# Shaping a minibinder against SCAN domain-containing protein 3

The target is SCAN domain-containing protein 3, from Ecdysozoa.

Target sequence: MHCVIHRQALVAKTLPDDLREDLNFAVEVVNYVQSSALNIRLFAALCESLNADHMALLHHTEVCWLSKGNMLGRIYELREAVAEFLEQRGRRTMCRAFKSEHCQLSLAYLADIFEALNSLNLKLQGANANVMAHYDIVQSFIEKISL

Starting minibinder: NEEDEEEKIEIALALLLALKRTAKRTKSEKSIRMIYDITEQMLKEMGVDPEIDEEFNKALKKILKQQ

Co-folded model of the target and the binder:
């Protein structure tokens, strides 16, 4: 787990400014939706009316990449409900920024990055600590991804 | 040092997995090029091993060709 935290910090440090800004914006949107019991209930009702698979966003913790990845995956999955909620609550500037092609692409990519990091960490935790075997596993994965 | 390089390799692989998945989610060639450019920038800033960088470029070209 110590190595997982370090990898998460390294990724966070290497995010381009545009992508980091979109990550920070996603957190801002989640915080707004979760800012009151009223907002939480209204958002849940909206998700139900849209037949969404989930009724809530996930809260974020600063110390856990799994938490960030799950949050981003959920906000992207529920993006139609989020956009509608922001419109209904009169947050027009936030709604327009959220709906932008750039923001939506960033959310999708960030969610996929975090999911891939978590998935790889779980696989590598089960692998040998041998550096050569680890390198070969990584190379094999790169080739398979290219297919 | 070896630990740092190992982590860069793992992050690079995660970026490739993510690029492939996000590219499948979007039909826009413009959007695919955008995430490609972001991925390339991140790998450059991390300073990945040149051998890994070469394999990354091969994988990226295949992903773009499949779109």
């Amino acid at each position: 787990m110590h190595c997982v935290i370090h990898r998460q910090a390294l990724v966070a440090k290497t995010l381009p400014d545009d992508l980091r800004e979109d990550l920070n914006f996603a957190v801002e949107v989640v915080n707004y939706v979760q800012s009151s019991a009223l907002n939480i209930r209204l958002f849940a009702a909206l998700c139900e009316s849209l037949n969404a698979d989930h009724m809530a966003l996930l809260h974020h913790t600063e110390v856990c990449w799994l938490s960030k990845g799950n949050m981003l995956g959920r906000i992207y999955e529920l993006r139609e409900a989020v956009a509608e909620f922001l419109e209904q609550r009169g947050r027009r500037t936030m709604c327009r920024a959220f709906k932008s092609e750039h923001c939506q692409l960033s959310l999708a990519y960030l969610a996929d990055i975090f999911e891939a990091l978590n998935s790889l960490n779980l696989k590598l935790q089960g692998a040998n600590a041998n550096v050569m075997a680890h390198y070969d596993i990584v190379q094999s994965f790169i080739e398979k991804i290219s297919l | 040092n070896e630990e740092d390089e190992e982590e860069k390799i793992e992050i690079a692989l995660a970026l490739l997995l993510a690029l492939k998945r996000t590219a499948k989610r979007t039909k826009s060639e413009k959007s695919i090029r955008m995430i490609y450019d972001i991925t390339e920038q991140m790998l450059k800033e991390m300073g990945v091993d040149p051998e890994i960088d070469e394999e990354f470029n091969k994988a990226l070209k295949k992903i773009l060709k499949q779109q």

All structures and effects described here are computed predictions of the interface, not measurements.

## The binder's C-terminal end and first helix

The first variant makes the substitution K62R in binder helix 3, where the lysine rests against target S146. Predicted affinity is essentially unchanged, and the starting design stays. Arginine touches the same serine, so one long, positive side chain seems to serve as well as the other.

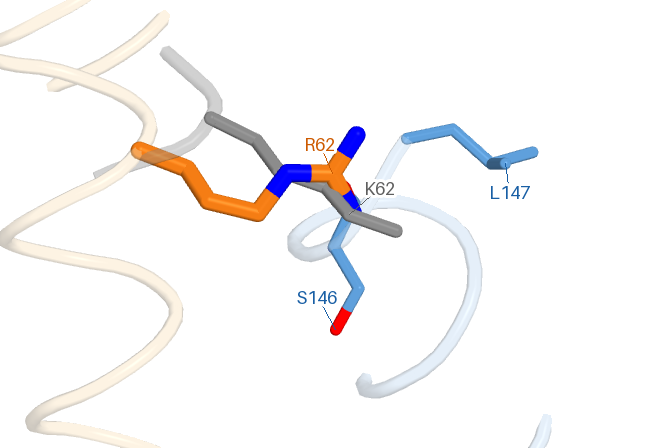
K62R beside target S146 and L147, with the old side chain in gray, the new one in orange and target residues in blue. The close-ups each come from a single predicted structure, whose polar contacts are dashed; the text follows the consensus of the predictions, so the two can differ.

Next come E7G, E10S and L15K, all in helix 1. Binder E7 hydrogen-bonds to target H6 and touches R7. Binder E10 forms a salt bridge with target R7, hydrogen-bonds to H134 and lies against L124, while binder L15 meets target I113. Together the substitutions are predicted to diminish binding sharply, and they are dropped. No reliable complex emerges, so new contacts cannot be read. Losing the salt bridge and putting a flexible glycine in a helix are plausible causes, but neither is isolated.

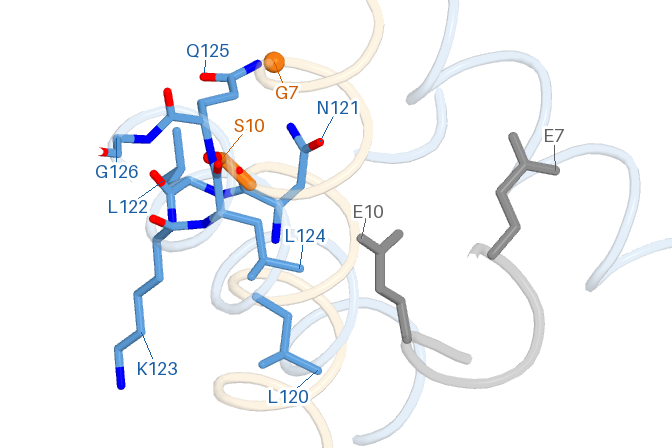
E10S and E7G, with the variant laid onto the earlier design's pose, near target L120 through G126.

## The flanking surfaces under helices 2 and 3

The following variant combines L13I, S31L and M34W. In helix 1, L13 sits against target V138, F141, I142 and I145. In helix 2, S31 hydrogen-bonds to target E101 and touches L105, and M34 lies on target H102 and L105. The combination is predicted to boost binding and becomes the best design so far.

Binder I13 keeps target F141 and I142, and binder L31 spreads across target E101, H102 and L105. Binder W34 lies against target H102 and D18, hydrogen-bonding to the latter. The larger helix 2 side chains may cover enough surface to outweigh lost hydrogen bonds, including those from binder T22 to target D112, though no single substitution can take the credit.

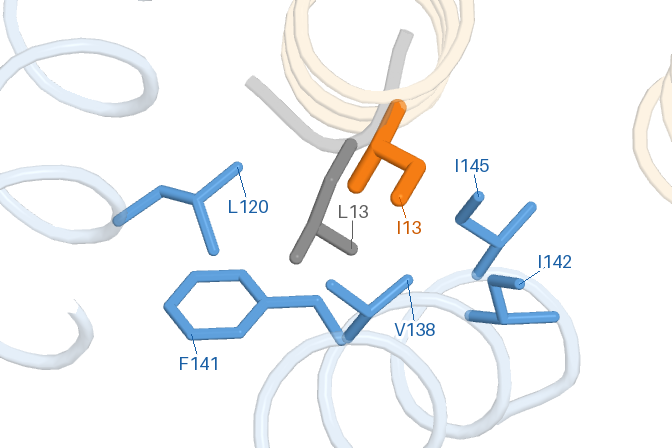
L13I among target L120, V138, F141, I142 and I145.

E55L changes a helix 3 glutamate that has no consistent contact with the target. Predicted affinity is higher, and this variant, which retains L13I, S31L and M34W, is now the best design so far. The leucine settles against target Y135, V138 and Q139. Elsewhere, binder E6 and I9 gain contact with target L124, while binder E10 loses its hydrogen bond to target H134. The likely benefit is that leucine buries a largely nonpolar surface that a charged glutamate suits poorly.

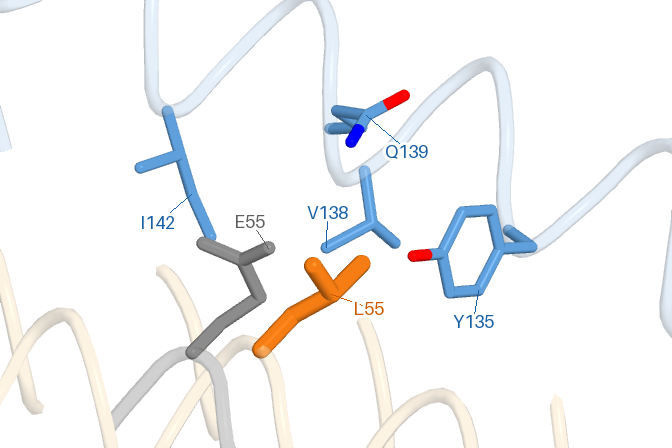
E55L near target Y135, V138, Q139 and I142, with the old binder laid onto the new pose.

## Along helix 1, between target H6 and D112

E7F, L31N and I63Q alter one position in each helix. Binder E7 hydrogen-bonds to target H6 and touches R7, binder L31 covers target E101, H102 and L105, and I63 has no regular partner on the target. This variant has lower predicted affinity and is set aside.

Binder F7 reaches target R7, L10, V11 and W65 but gives up the hydrogen bond. Binder N31 hydrogen-bonds to target E101 and keeps L105 while leaving H102, and Q63 remains off the interface. Reduced nonpolar coverage at position 31 may contribute, as may a shift in helix 1, where E6 and I9 lose target L124.

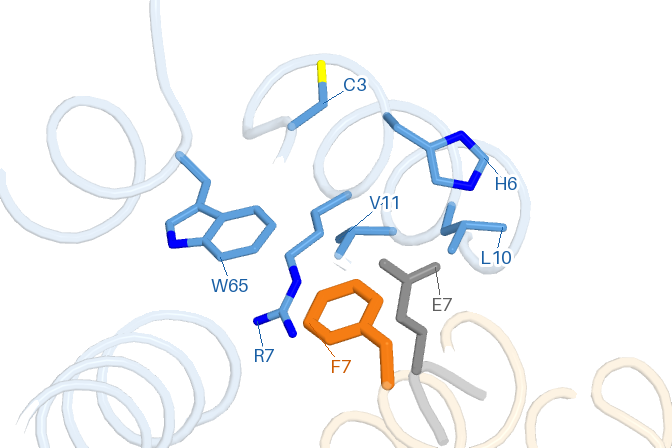
E7F near target H6, R7, L10, V11 and W65.

E7A, on its own, removes the same glutamate from target H6 and R7. The predictions show no real difference in binding, so the best design so far stands. Alanine still touches target R7, and binder D4 picks up a hydrogen bond to target H6. A neighbor can apparently cover for this glutamate.

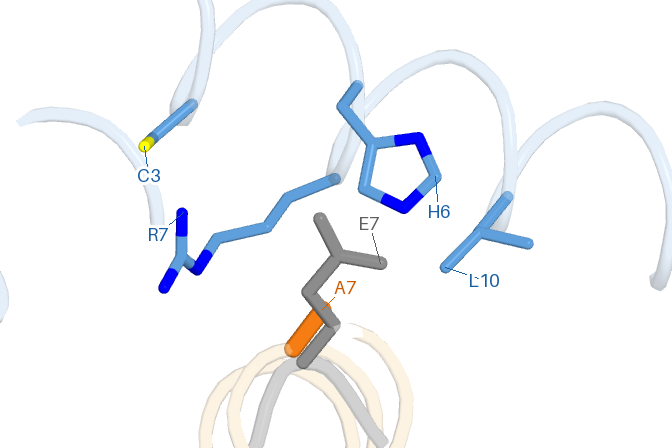
E7A beside target C3, H6, R7 and L10.

R21M, T26D and I35L are tried together. Binder R21 forms salt bridges with target D112 and E115. Binder T26, in the loop after helix 1, hydrogen-bonds to target E101 and touches L105, and binder I35 rests on target Y109. Predicted affinity falls steeply, and the variant is discarded.

Binder M21 only grazes target D112, and D26 keeps target L105 without the hydrogen bond. Binder L35 lies on target L105 and Y109. Electrostatics offers a likely explanation: a positive charge disappears from beside two acidic target residues, and a negative one arrives near target E101.

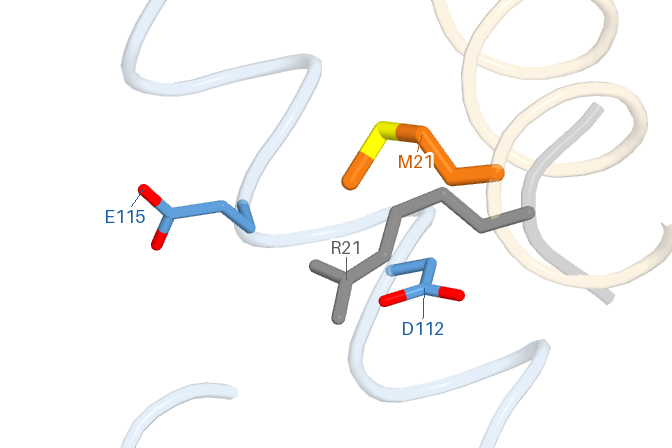
R21M opposite target D112 and E115.

I11V shortens a helix 1 side chain that lies against target R7, L10 and V11. Binding is predicted to stay about level, and the substitution is not adopted. The binder's valine reaches the same residues, suggesting that isoleucine's extra carbon adds little.

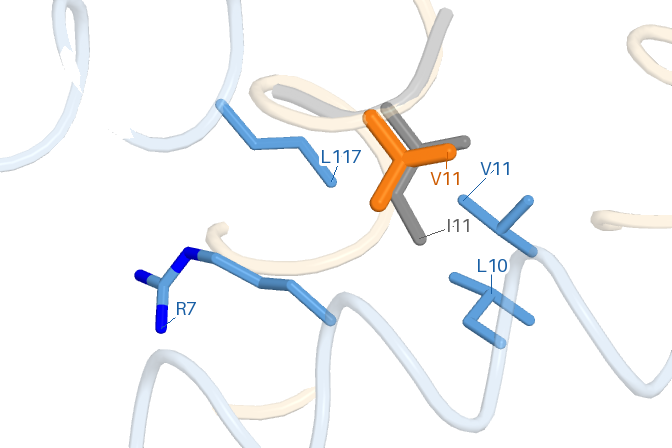
I11V among target R7, L10, V11 and L117.

## The target's C-terminal region and the adjoining nonpolar patch

K62R returns, now in a design whose K62 only brushes target S146. Again predicted affinity holds steady, and the lysine stays. Arginine does form a hydrogen bond to target S146, but such a bond at the rim probably gains little over bonding to water.

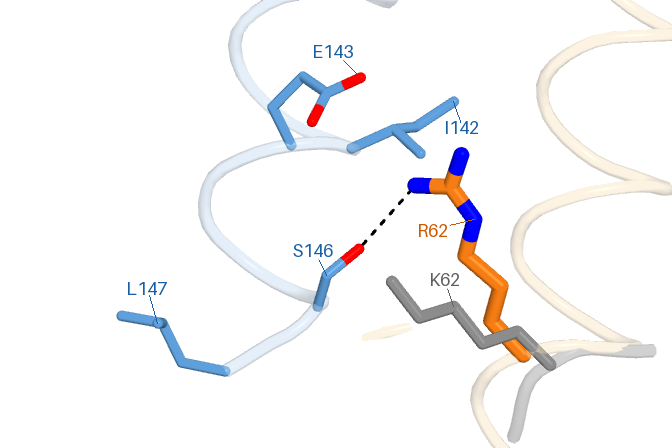
K62R near target I142, E143, S146 and L147.

L17T replaces a helix 1 leucine that meets target F141 and I145. The variant is predicted to bind about as well as the best design so far, which remains in place. Threonine touches target A116 instead, and binder A14 and E10 gain target A116 and L120, respectively. Small adjustments along the helix may make up for the lost packing.

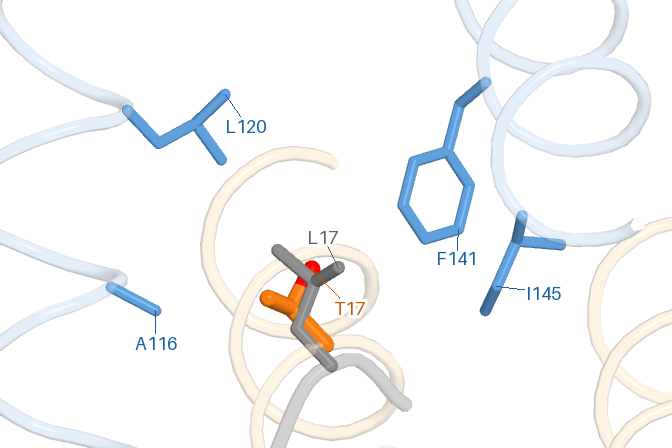
L17T among target A116, L120, F141 and I145.

The next variant carries A14M, R21Y and I52V. Binder A14 faces target L117, R21 pairs with target D112 and E115, and I52 in helix 3 lies on target H134, Y135 and V138. These substitutions are predicted to diminish binding and are not kept.

Binder M14 extends to target A116, L117 and L120, but Y21 makes only marginal contact with target D112, as does V52 with target Y135. Lost salt bridges and thinner helix 3 packing could both matter, and whether the methionine helps or crowds the site is unresolved.

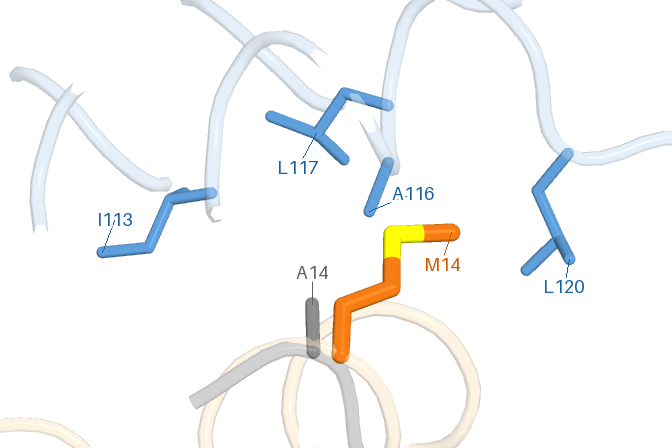
A14M among target I113, A116, L117 and L120.

I52L tests that helix 3 position alone, where isoleucine contacts target H134, Y135 and V138. Predicted affinity hardly moves, and isoleucine is retained. Leucine keeps target H134 and Y135 while losing V138, so a nonpolar side chain of equal size appears sufficient.

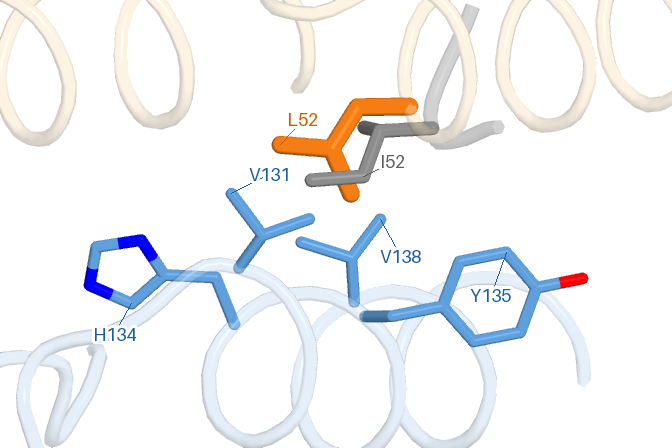
I52L beside target V131, H134, Y135 and V138.

## The acidic patch at target D112 and E115

R21K swaps the arginine that bridges to target D112 and E115 for lysine. No appreciable change in binding is predicted, and the arginine stays. Lysine preserves the salt bridges. Since methionine and tyrosine lose them, in variants with lower predicted affinity, positive charge is probably what counts here, although those variants carry other substitutions too.

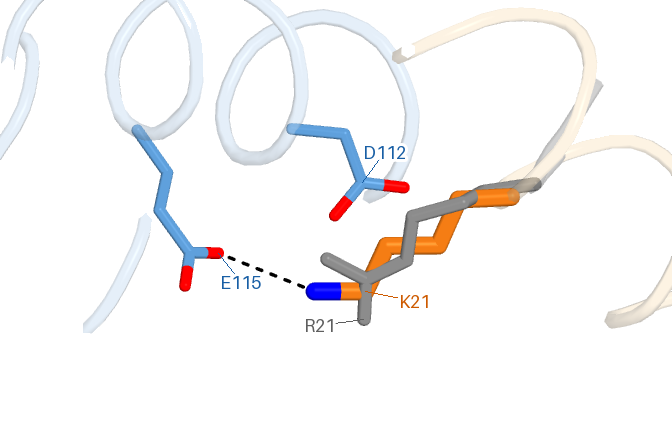
R21K opposite target D112 and E115.

E5R, R25P and D49I come as a group. Binder E5 skims target H134, and D49, in the loop before helix 3, touches target V131. Binder R25, late in helix 1, forms a salt bridge with target D112, hydrogen-bonds to Y76 and lies against A108. Predicted affinity is far lower, and the group is dropped.

The modelled placement is too uncertain to assign contacts. Proline is a reasonable suspect, because it removes the charge and lacks the backbone NH used in helical hydrogen bonding, but the other substitutions may share the blame.

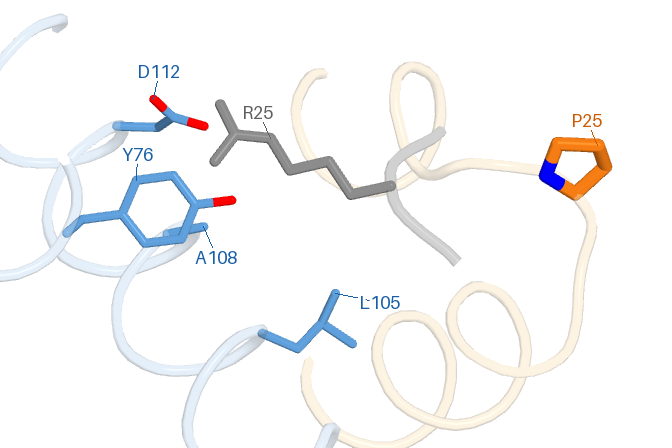
R25P, with the variant laid onto the earlier design's pose, near target Y76, L105, A108 and D112.

R25K changes only that arginine, the partner of target Y76, A108 and D112. It leaves predicted binding much as it was and is not carried forward. Lysine holds the salt bridge to target D112 while giving up Y76 and A108, which suggests that the charge pair is the more useful interaction.

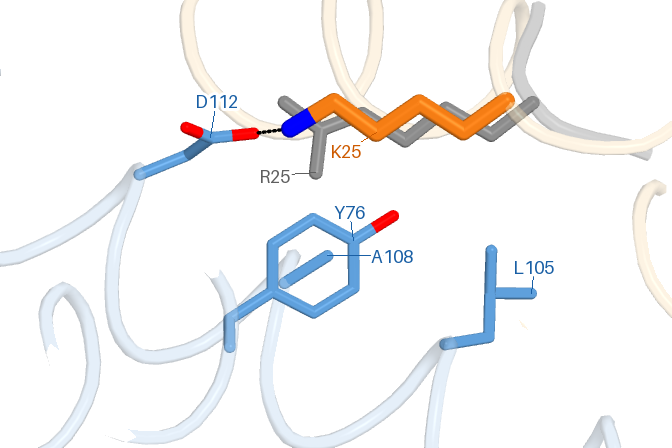
R25K near target Y76, L105, A108 and D112.

## The rim at target S146 and the surface around Y109 and I113

K62M removes the charge from the lysine that lightly touches target S146. Predicted affinity is similar, so the best design so far is unchanged. Methionine rests on the same serine. With lysine, arginine and methionine all comparable, this position seems to contribute little.

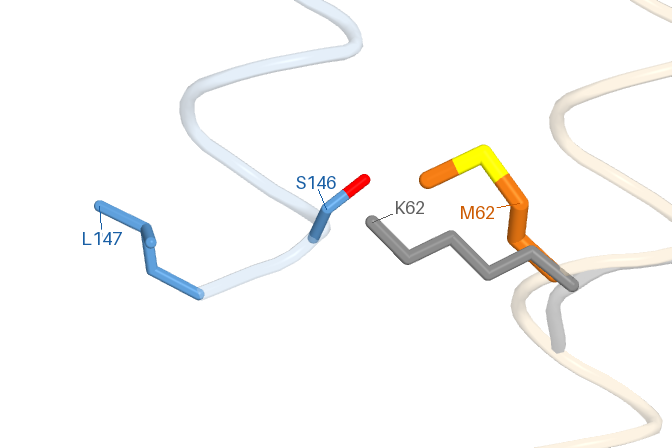
K62M beside target S146 and L147.

Another variant brings together E6M, A18D and A59G. Binder E6 lies against target L124, Q125 and H134, A18 nestles against target Y109, D112 and I113, and A59 meets target I142. The set is predicted to diminish binding greatly and is abandoned.

No dependable binding arrangement is found. An aspartate at binder position 18 would push a negative charge into a snug site beside target D112, and glycine could loosen helix 3. Both explanations are inferences from the earlier structure.

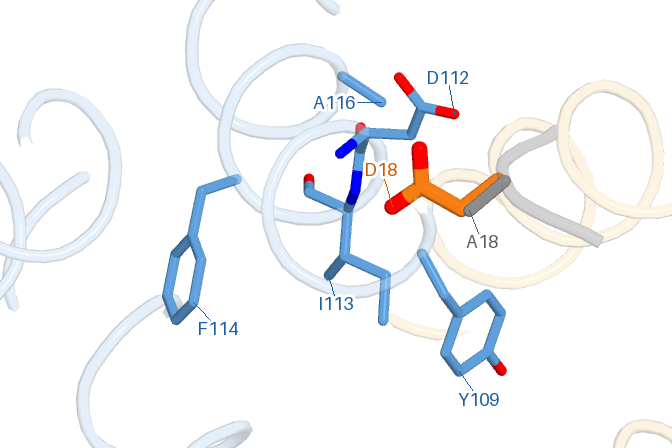
A18D, with the variant laid onto the earlier design's pose, near target Y109, D112, I113, F114 and A116.

L15K reappears, this time with I35M and Q41K. Binder L15 touches target I113, while in helix 2, I35 lies on target Y109 and Q41 on target P16. The predicted effect on binding is negligible, and none of the three is kept.

Binder K15 still meets target I113, presumably through its hydrocarbon stem, and M35 keeps target Y109. Binder K41 has no lasting target contact. Lysine is therefore tolerable at position 15 in this setting, which points toward E7G or E10S as the source of the earlier steep loss, although the surrounding design differs.

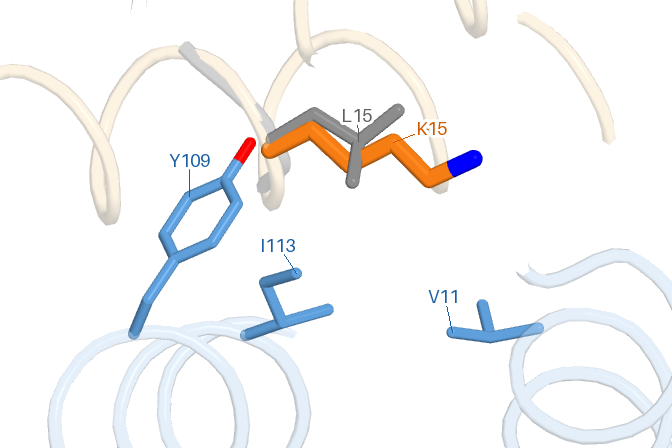
L15K beside target V11, Y109 and I113.

## The target's N-terminal helix and the patch at V138

E7A and I11V are combined with F56K. Binder E7 hydrogen-bonds to target H6 and touches R7, binder I11 lies on target R7, L10 and V11, and F56 in helix 3 covers target V138 and I142. Predicted affinity stays roughly the same, and the best design so far is retained.

Positions 7 and 11 behave as they do singly, with binder D4 again bonding to target H6. Binder K56 makes no regular contact with the target. Binder I13 regains target I142, which may compensate in part, but the contacts do not fully explain why the phenylalanine is dispensable.

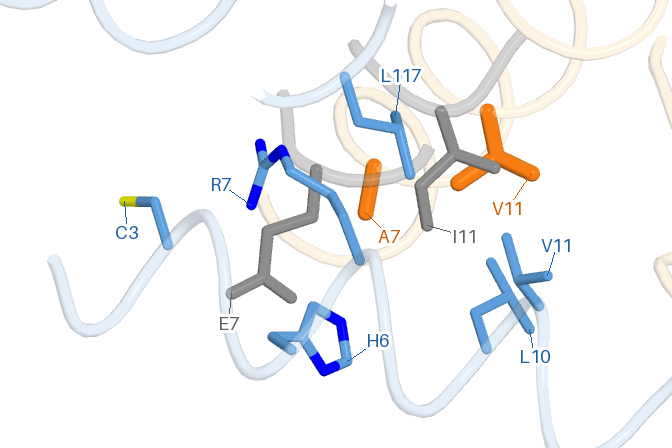
I11V and E7A near target H6, R7, L10, V11 and L117.

## What this target wants from a binder

The best design overall carries L13I, S31L, M34W and E55L. Its predicted affinity is higher than that of the starting design, and its interface is modelled with confidence.

Final sequence: NEEDEEEKIEIAIALLLALKRTAKRTKSEKLIRWIYDITEQMLKEMGVDPEIDELFNKALKKILKQQ

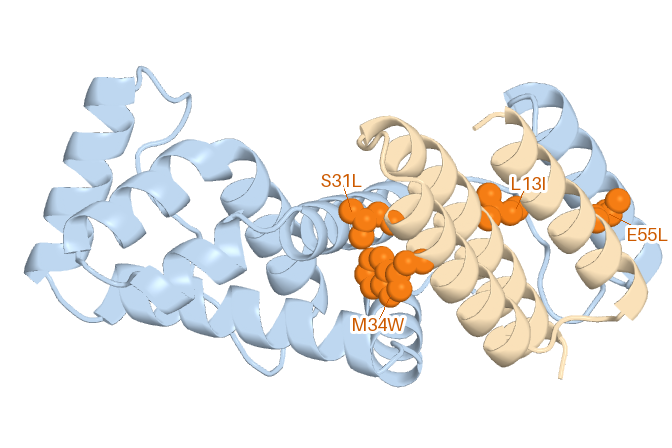
The whole final complex, with the target in pale blue, the binder in pale orange and the side chains that differ from the start as orange spheres.

The predictions favor a largely nonpolar face on helix 1, with binder positions 11, 13, 14 and 18 meeting target V11, F141, L117 and I113, respectively. Alanine suits the close fit at position 18. Helix 3 benefits from leucine at 55, against target Y135, V138 and Q139, the only gain traced to a single substitution, and accepts isoleucine or leucine at 52. On helix 2, leucine at 31 and tryptophan at 34 are favored around target H102, as part of a group with isoleucine at 13.

The predictions also favor complementary charges: arginine or lysine at binder positions 21 and 25, facing the acidic patch around target D112, and probably glutamate at 10, facing target R7. Binder positions 7, 15, 17, 41, 56 and 62 accept at least some substitutions with little predicted effect.

The features to avoid, all inferred from grouped substitutions, are an uncharged residue at binder position 21, aspartate at 18 or 26 near the target's own acidic side chains, and glycine or proline within the contacting helices.